# Side-chain replacements in a nanobody against LysW

The target was the lysine biosynthesis protein LysW from Streptomyces.

Target sequence: MDKVACAHCGQDWVRCYERKDTGRKFFLCPECESVWDLEDDLQEDTDMYLSEYLLTGDPAKDWEIITPCG

Starting nanobody, numbered sequentially along the chain: EVQLVESGGGLVKPGGSLRLSCAASGFTKKHAPMAWFRQAPGKEREFVSAIYFRGDAFYADSVKGRFTISRDNAKNSLYLQMNSLRAEDTAVYYCARKVYTEDGGLVMGYYYWGQGTLVTVSS

Folding the sequences together gives this model.
């Protein structure tokens, strides 16, 4: 994937991750944890955060159920 | 060297208030999410509240309306205002901050934990 700067914080690159529970891919800034779904425009800001996207109830578990896109 | 130092714990009666503080230092990523977790005797550590870079906050259901998380990005500090305290809020409270590792361009995150501060709510 070409590098895309985070439209939310501007401090890191947006990267591809996959939910282990559904296999669905999404985009995430590892600096601020803003999330874009697959259909979203990465050039636009988002108001979705990782914990809201996953709804695990425990942010410590969020990264256990995602994996970088291979 | 990264460090998280909690303070502000103590003994308080039910219905009382406490304000916890956490000083962060040594972290290179300035915009990482921060959080409070707690662990009561004999229980697993549980999520209390998290706050994102722009100040958007999330709370466990058990503390909504009673606890307020905030952060001061200029001071690298995190706070938890705890009101209407109950006996079940008794726990060691841990400050936590997301850190990230990179391996071959692949980035994964985990929480780095402070040492904890004890809050006891008792008559």
């Amino acid at each position: 994937m070409d590098k895309v700067a985070c439209a939310h914080c501007g401090q890191d690159w947006v990267r591809c991750y996959e939910r282990k529970d559904t296999g669905r891919k999404f985009f995430l800034c590892p600096e601020c944890e803003s999330v874009w779904d697959l259909e979203d425009d990465l050039q636009e800001d988002t108001d979705m955060y990782l914990s809201e996207y996953l709804l695990t109830g425990d942010p410590a578990k969020d990264w256990e159920i995602i994996t970088p896109c291979g | 060297e990264v460090q998280l130092v909690e303070s502000g714990g103590g003994l308080v009666k039910p219905g009382g208030s406490l304000r916890l503080s956490c000083a962060a230092s040594g972290f290179t990523k300035k915009h990482a999410p921060m959080a409070w977790f707690r662990q009561a005797p004999g229980k697993e550590r549980e999520f209390v509240s998290a706050i994102y870079f722009r100040g958007d906050a999330f709370y466990a259901d058990s503390v909504k309306g009673r606890f307020t998380i905030s952060r001061d990005n200029a001071k690298n500090s995190l706070y938890l205002q705890m009101n209407s305290l109950r006996a079940e809020d008794t726990a060691v409270y841990y400050c936590a901050r997301k850190v990230y590792t990179e391996d071959g361009g692949l980035v994964m995150g985990y929480y780095y934990w402070g040492q904890g501060t004890l809050v006891t709510v008792s008559s």

All structures and binding outcomes described here were predicted by computation rather than measured.

## Design 1: F53S and Y100L

The predicted binding change for F53S with Y100L was a decrease. In the starting binder, Y100 of CDR3 lay against target P30 and W63 and hydrogen-bonded to E33 and the P30 backbone, whereas F53 of CDR2 had no steady partner. The variant could not be placed reliably, and neither replacement could be singled out. The starting nanobody remained the parent sequence.

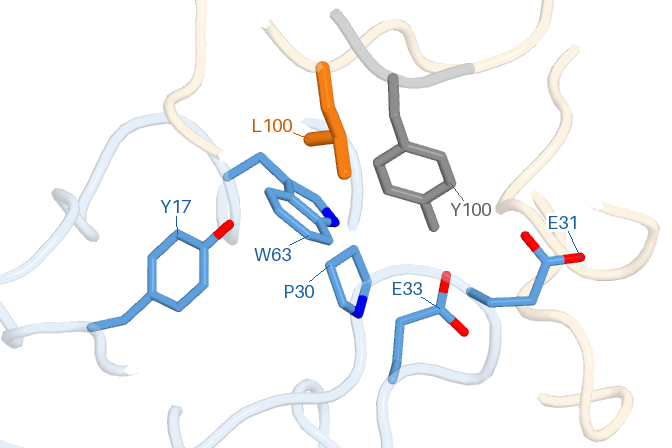
Y100L near target P30, E33 and W63, with the old side chain gray, the new one orange and target residues blue. Dashes in these pictures mark polar contacts in a single prediction; the discussion ignores those that don't recur across predictions.

## Design 2: A32S and Y52N

Computationally, the binder carrying A32S and Y52N bound unfavorably compared with the parent sequence. A32 in CDR1 had shared a backbone hydrogen bond with target E31, while Y52 in CDR2 had rested on target Y49 and hydrogen-bonded to S51. Asparagine may have been too short to do both, although no dependable pose emerged. Neither replacement was kept.

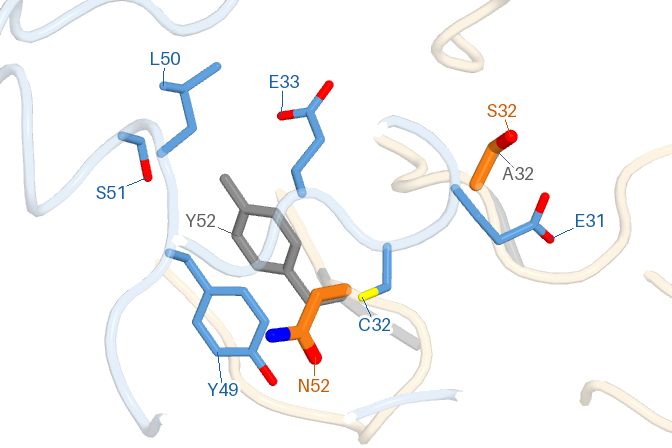
Y52N and A32S laid onto the parent pose, near target E31, Y49 and S51.

## Design 3: R54L and V107L

In the model, R54L with V107L rendered the binder less sticky toward the target. R54 in CDR2 had formed a salt bridge with target D45 and contacted H8, and V107 in CDR3 had sat against target R15 and P30. The new pose was uncertain and the two effects were inseparable here. Both replacements were dropped.

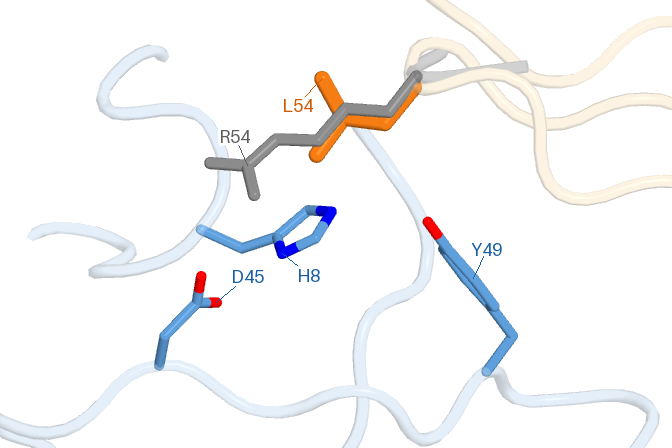
R54L laid onto the parent pose, near target H8, D45 and Y49.

## Design 4: Y100A and M108Y

For Y100A with M108Y, both in CDR3, predicted binding increased. A100 gave up the tyrosine's hydrogen bonds and only grazed target P30, while Y108 kept the methionine's contact with target P68 but not W63. Elsewhere, binder R97 gained a salt bridge with target E31, and binder K98 settled against E33. The loop may have shifted to pair these charges better, but neither replacement could be credited alone. Both entered the parent sequence.

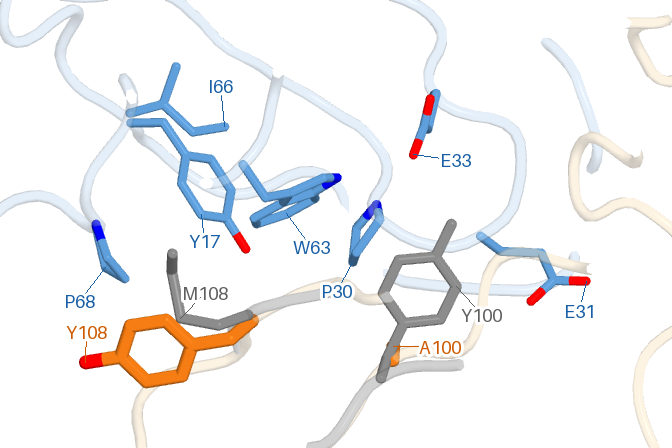
Y100A and M108Y with target P30, E31, E33, W63 and P68.

## Design 5: K30S

The binder carrying K30S was computed to bind more favorably than the parent sequence. This CDR1 lysine had scarcely reached target E31. Serine hydrogen-bonded to target Q11 through its side chain and to Q11 and E31 through its backbone, and the backbone of binder H31 also engaged Q11. A short polar residue apparently suited this close approach, and K30S was carried forward.

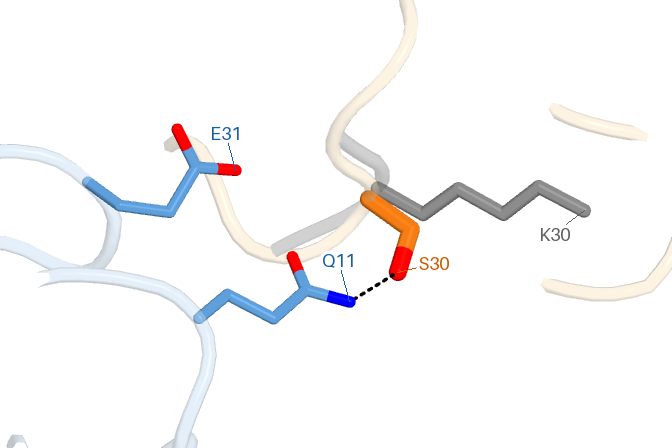
K30S with target Q11 and E31.

## Design 6: H31N and Y52L

H31N with Y52L made the modelled binder far less sticky. H31 in CDR1 had nestled among target C9, Q11, E31 and C32, whereas N31 found no steady partner. L52 still touched target Y49 but lost the hydrogen bonds to S51. Binder F53 picked up contacts with target H8, C9 and C32, yet binder K29, S30 and A32 all lost polar interactions, suggesting that CDR1 had been dislodged. The pair was discarded.

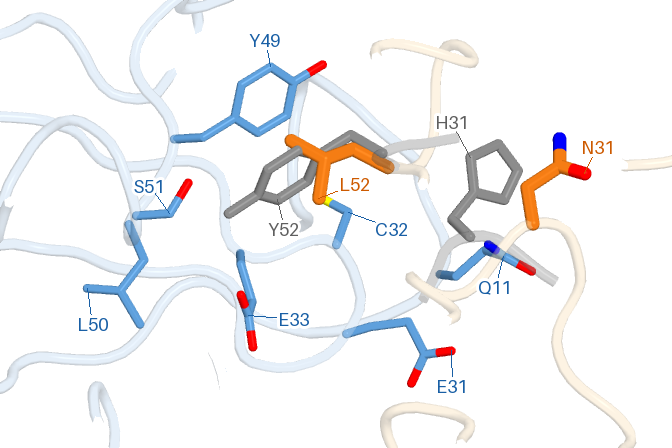
Y52L and H31N with target Q11, E31, C32, Y49 and S51.

## Design 7: K29S

The predicted binding change for K29S was essentially none. Serine at this CDR1 position lost the salt bridge to target D12, but still touched Q11 and hydrogen-bonded to E31. Binder S30 lost its hydrogen bonds, while A100 gained contact with target P30. The salt bridge therefore seemed dispensable, although the parent sequence retained K29.

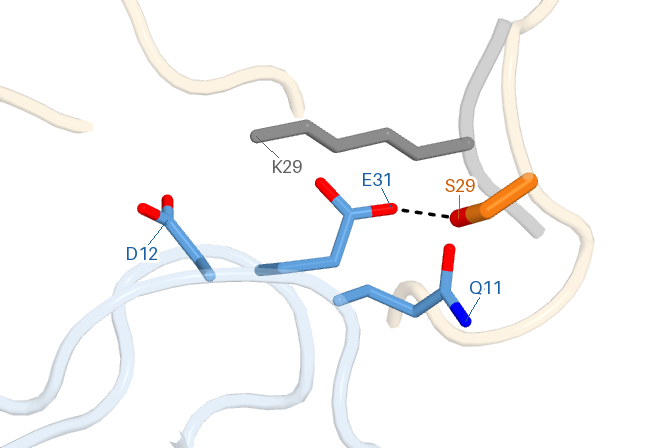
K29S with target Q11, D12 and E31.

## Design 8: K98Y

Computationally, the K98Y binder bound far less favorably than the parent sequence. K98 in CDR3 had formed a salt bridge with target E33, which a neutral tyrosine could not reproduce. No reliable pose was obtained, so lost charge and added bulk both remained plausible causes. Lysine was retained.

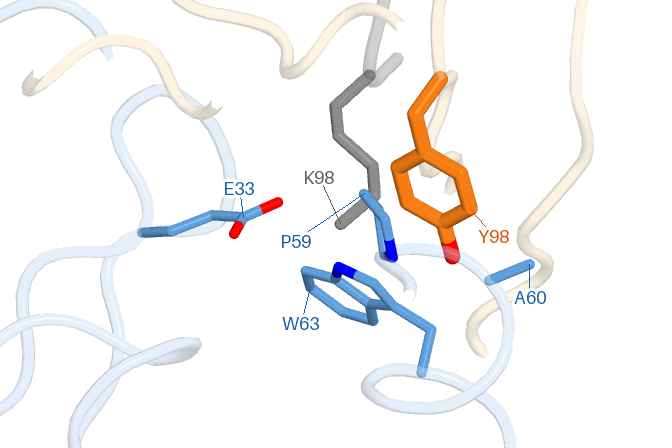
K98Y with target E33, P59, A60 and W63.

## Design 9: K29N

In the prediction, K29N left the binder about as sticky as before. Asparagine touched only target E31, giving up Q11 and D12, and binder S30 and H31 lost hydrogen bonds to Q11. The contacts did not explain why these losses cost so little, but position 29 again appeared tolerant. The parent sequence was unchanged.

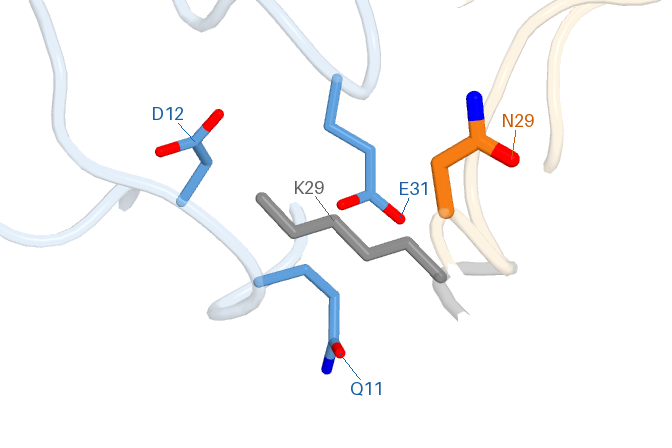
K29N with target Q11, D12 and E31.

## Design 10: R54L

For R54L alone, the predicted change in binding was a large decrease. Leucine could supply neither the arginine's salt bridge to target D45 nor its hydrogen bond to the H8 backbone, and the variant had no trustworthy pose. Losing these polar interactions was a likely cause, consistent with design 3. R54 stayed.

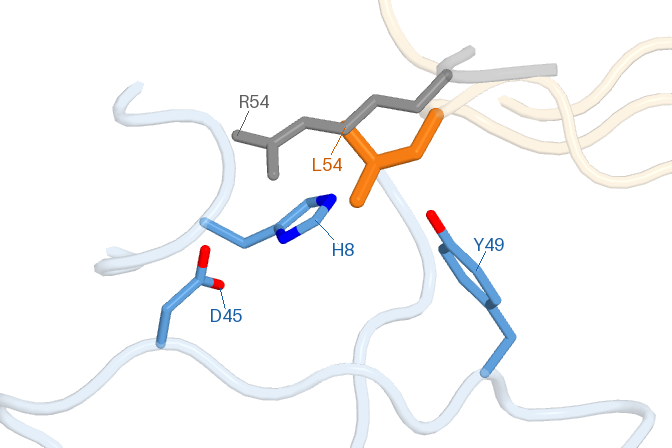
R54L superimposed on the parent pose, beside target H8, D45 and Y49.

## Design 11: V107L

The binder carrying only V107L was computed to bind less favorably than the parent sequence. Like valine, leucine lay against target R15 and P30 and made a backbone hydrogen bond to Y17, so the contacts offered no explanation. The compact, beta-branched valine may simply have fitted better, and it was kept.

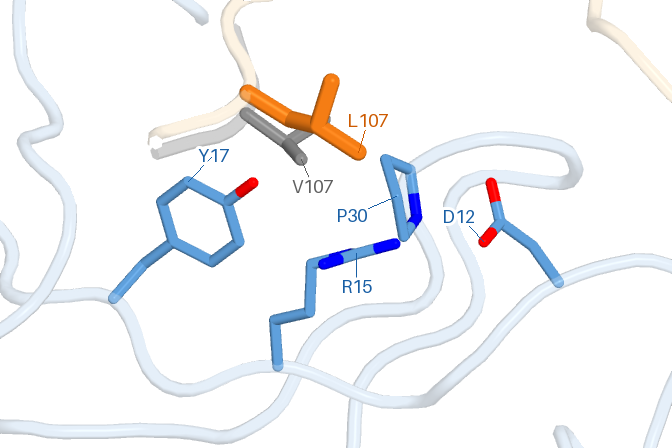
V107L with target R15, Y17 and P30.

## Design 12: A100L and G109Y

In the model, A100L with G109Y rendered the binder much less sticky. Both larger CDR3 residues made fuller contact, L100 with target P30 and Y109 with W63, and binder E102 gained a salt bridge to target R15. However, binder V107 lost its hydrogen bond to target Y17, Y108 left target P68, and S30 lost its bond to target E31. Local gains seemed to come at the expense of the loop's overall fit. Neither replacement was adopted.

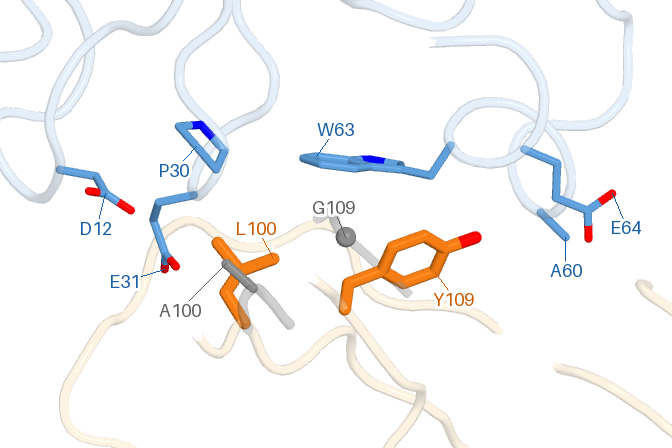
G109Y and A100L with target P30, A60 and W63.

## Design 13: S30N and D56W

The predicted binding change for S30N with D56W was an increase. N30 preserved the hydrogen bonds to target Q11, though not to E31. In CDR2, D56 had touched only target Y49, whereas tryptophan spread across Y49, S51 and E52. The backbone of binder R54 also bonded to Y49, and A100 and Y108 gained contact with target P30 and W63, respectively. Broader coverage and removal of a negative charge near E52 may have helped, but the replacements were not tested separately. Both joined the parent sequence.

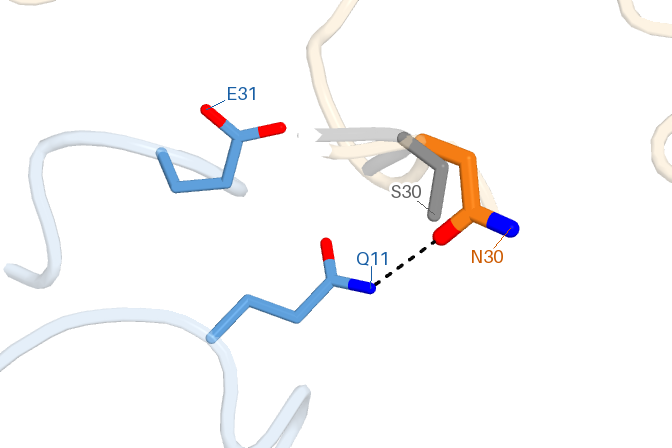
S30N with target Q11 and E31.

## Design 14: H31Y and Y52F

Computationally, the binder carrying H31Y and Y52F bound far less favorably than the parent sequence. Y31 lost the histidine's hydrogen bonds to target Q11 and its contact with C32. F52 stayed against target Y49 and S51 but, lacking a hydroxyl, no longer hydrogen-bonded to E33 or S51. An aromatic ring alone was apparently insufficient at one or both positions, and the pair was set aside.

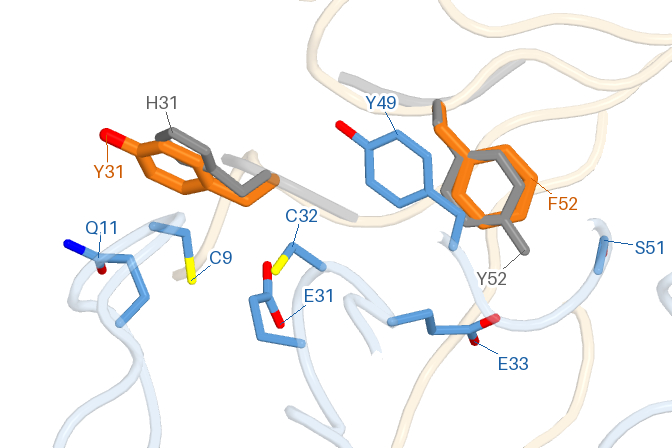
Y52F and H31Y with target Q11, C32, E33, Y49 and S51.

## Design 15: G109Y

By itself, G109Y made the modelled binder far less sticky. Glycine had only brushed target W63, while tyrosine pressed against it and hydrogen-bonded to the A60 backbone. Despite further gains elsewhere, binder F37 and L106 lost contact with target A60 and P68, respectively, and V107 again lost its bond to target Y17. As in design 12, the loop probably needed glycine's small size or flexibility. G109 was retained.

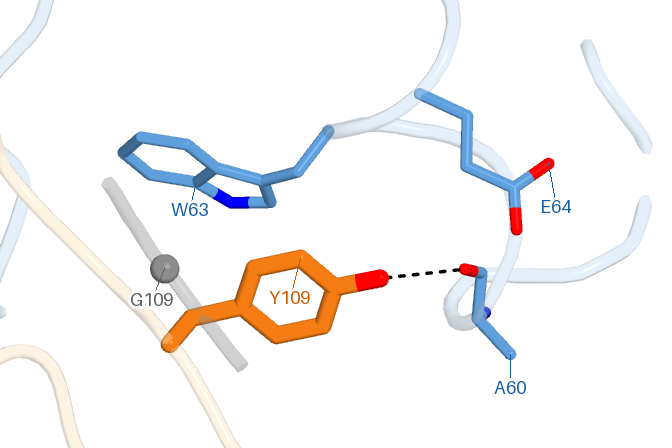
G109Y with target A60, W63 and E64.

## Design 16: F58Y

For F58Y, predicted binding was essentially unchanged. This CDR2 ring still lay against target S51 and P59, adding a hydrogen bond to S51 and a contact with G57. The new bond may only have repaid the cost of removing water from the hydroxyl. The parent sequence kept F58.

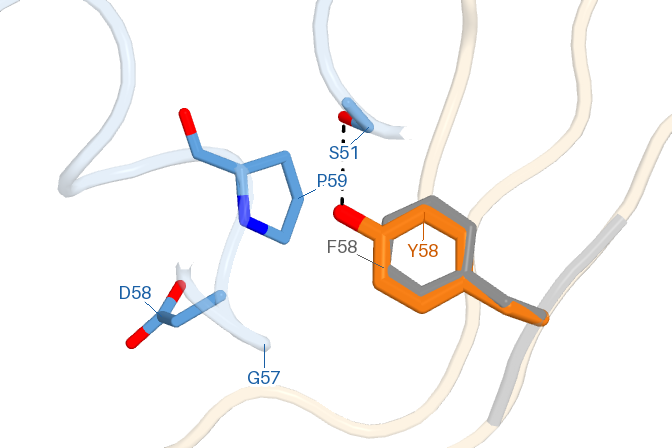
F58Y with target S51, G57 and P59.

## K30N, D56W, Y100A and M108Y together

Design 13 was the best overall. It differed from the starting nanobody by these four replacements and was predicted to bind far better, with a confidently modelled interface.

Final sequence: EVQLVESGGGLVKPGGSLRLSCAASGFTKNHAPMAWFRQAPGKEREFVSAIYFRGWAFYADSVKGRFTISRDNAKNSLYLQMNSLRAEDTAVYYCARKVATEDGGLVYGYYYWGQGTLVTVSS

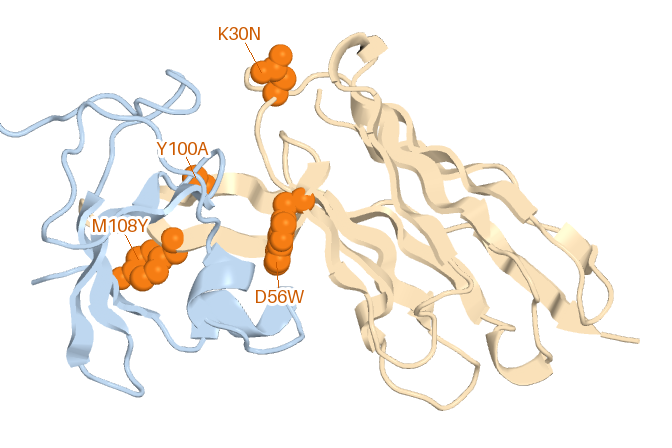
The final complex, with the target pale blue, the binder pale orange and side chains that differ from the start as orange spheres.

The predictions favored a binder that met the target's acidic residues with positive charge: R54 at target D45 and K98 at target E33, accompanied by R97 at target E31. They also favored keeping H31 and Y52, which combined ring contacts with hydrogen bonds around target Q11 and S51, although neither was replaced alone. A short polar side chain suited binder position 30. The favored pairs of replacements also placed tryptophan at 56, alanine at 100 and tyrosine at 108.

Binder position 29 tolerated serine or asparagine, and position 58 accepted phenylalanine or tyrosine. The predictions disfavored uncharged replacements at 54 and 98, leucine in place of V107, and a bulky ring in place of G109. Added contacts did not improve predicted binding when they displaced CDR3's hold on target Y17 and P68.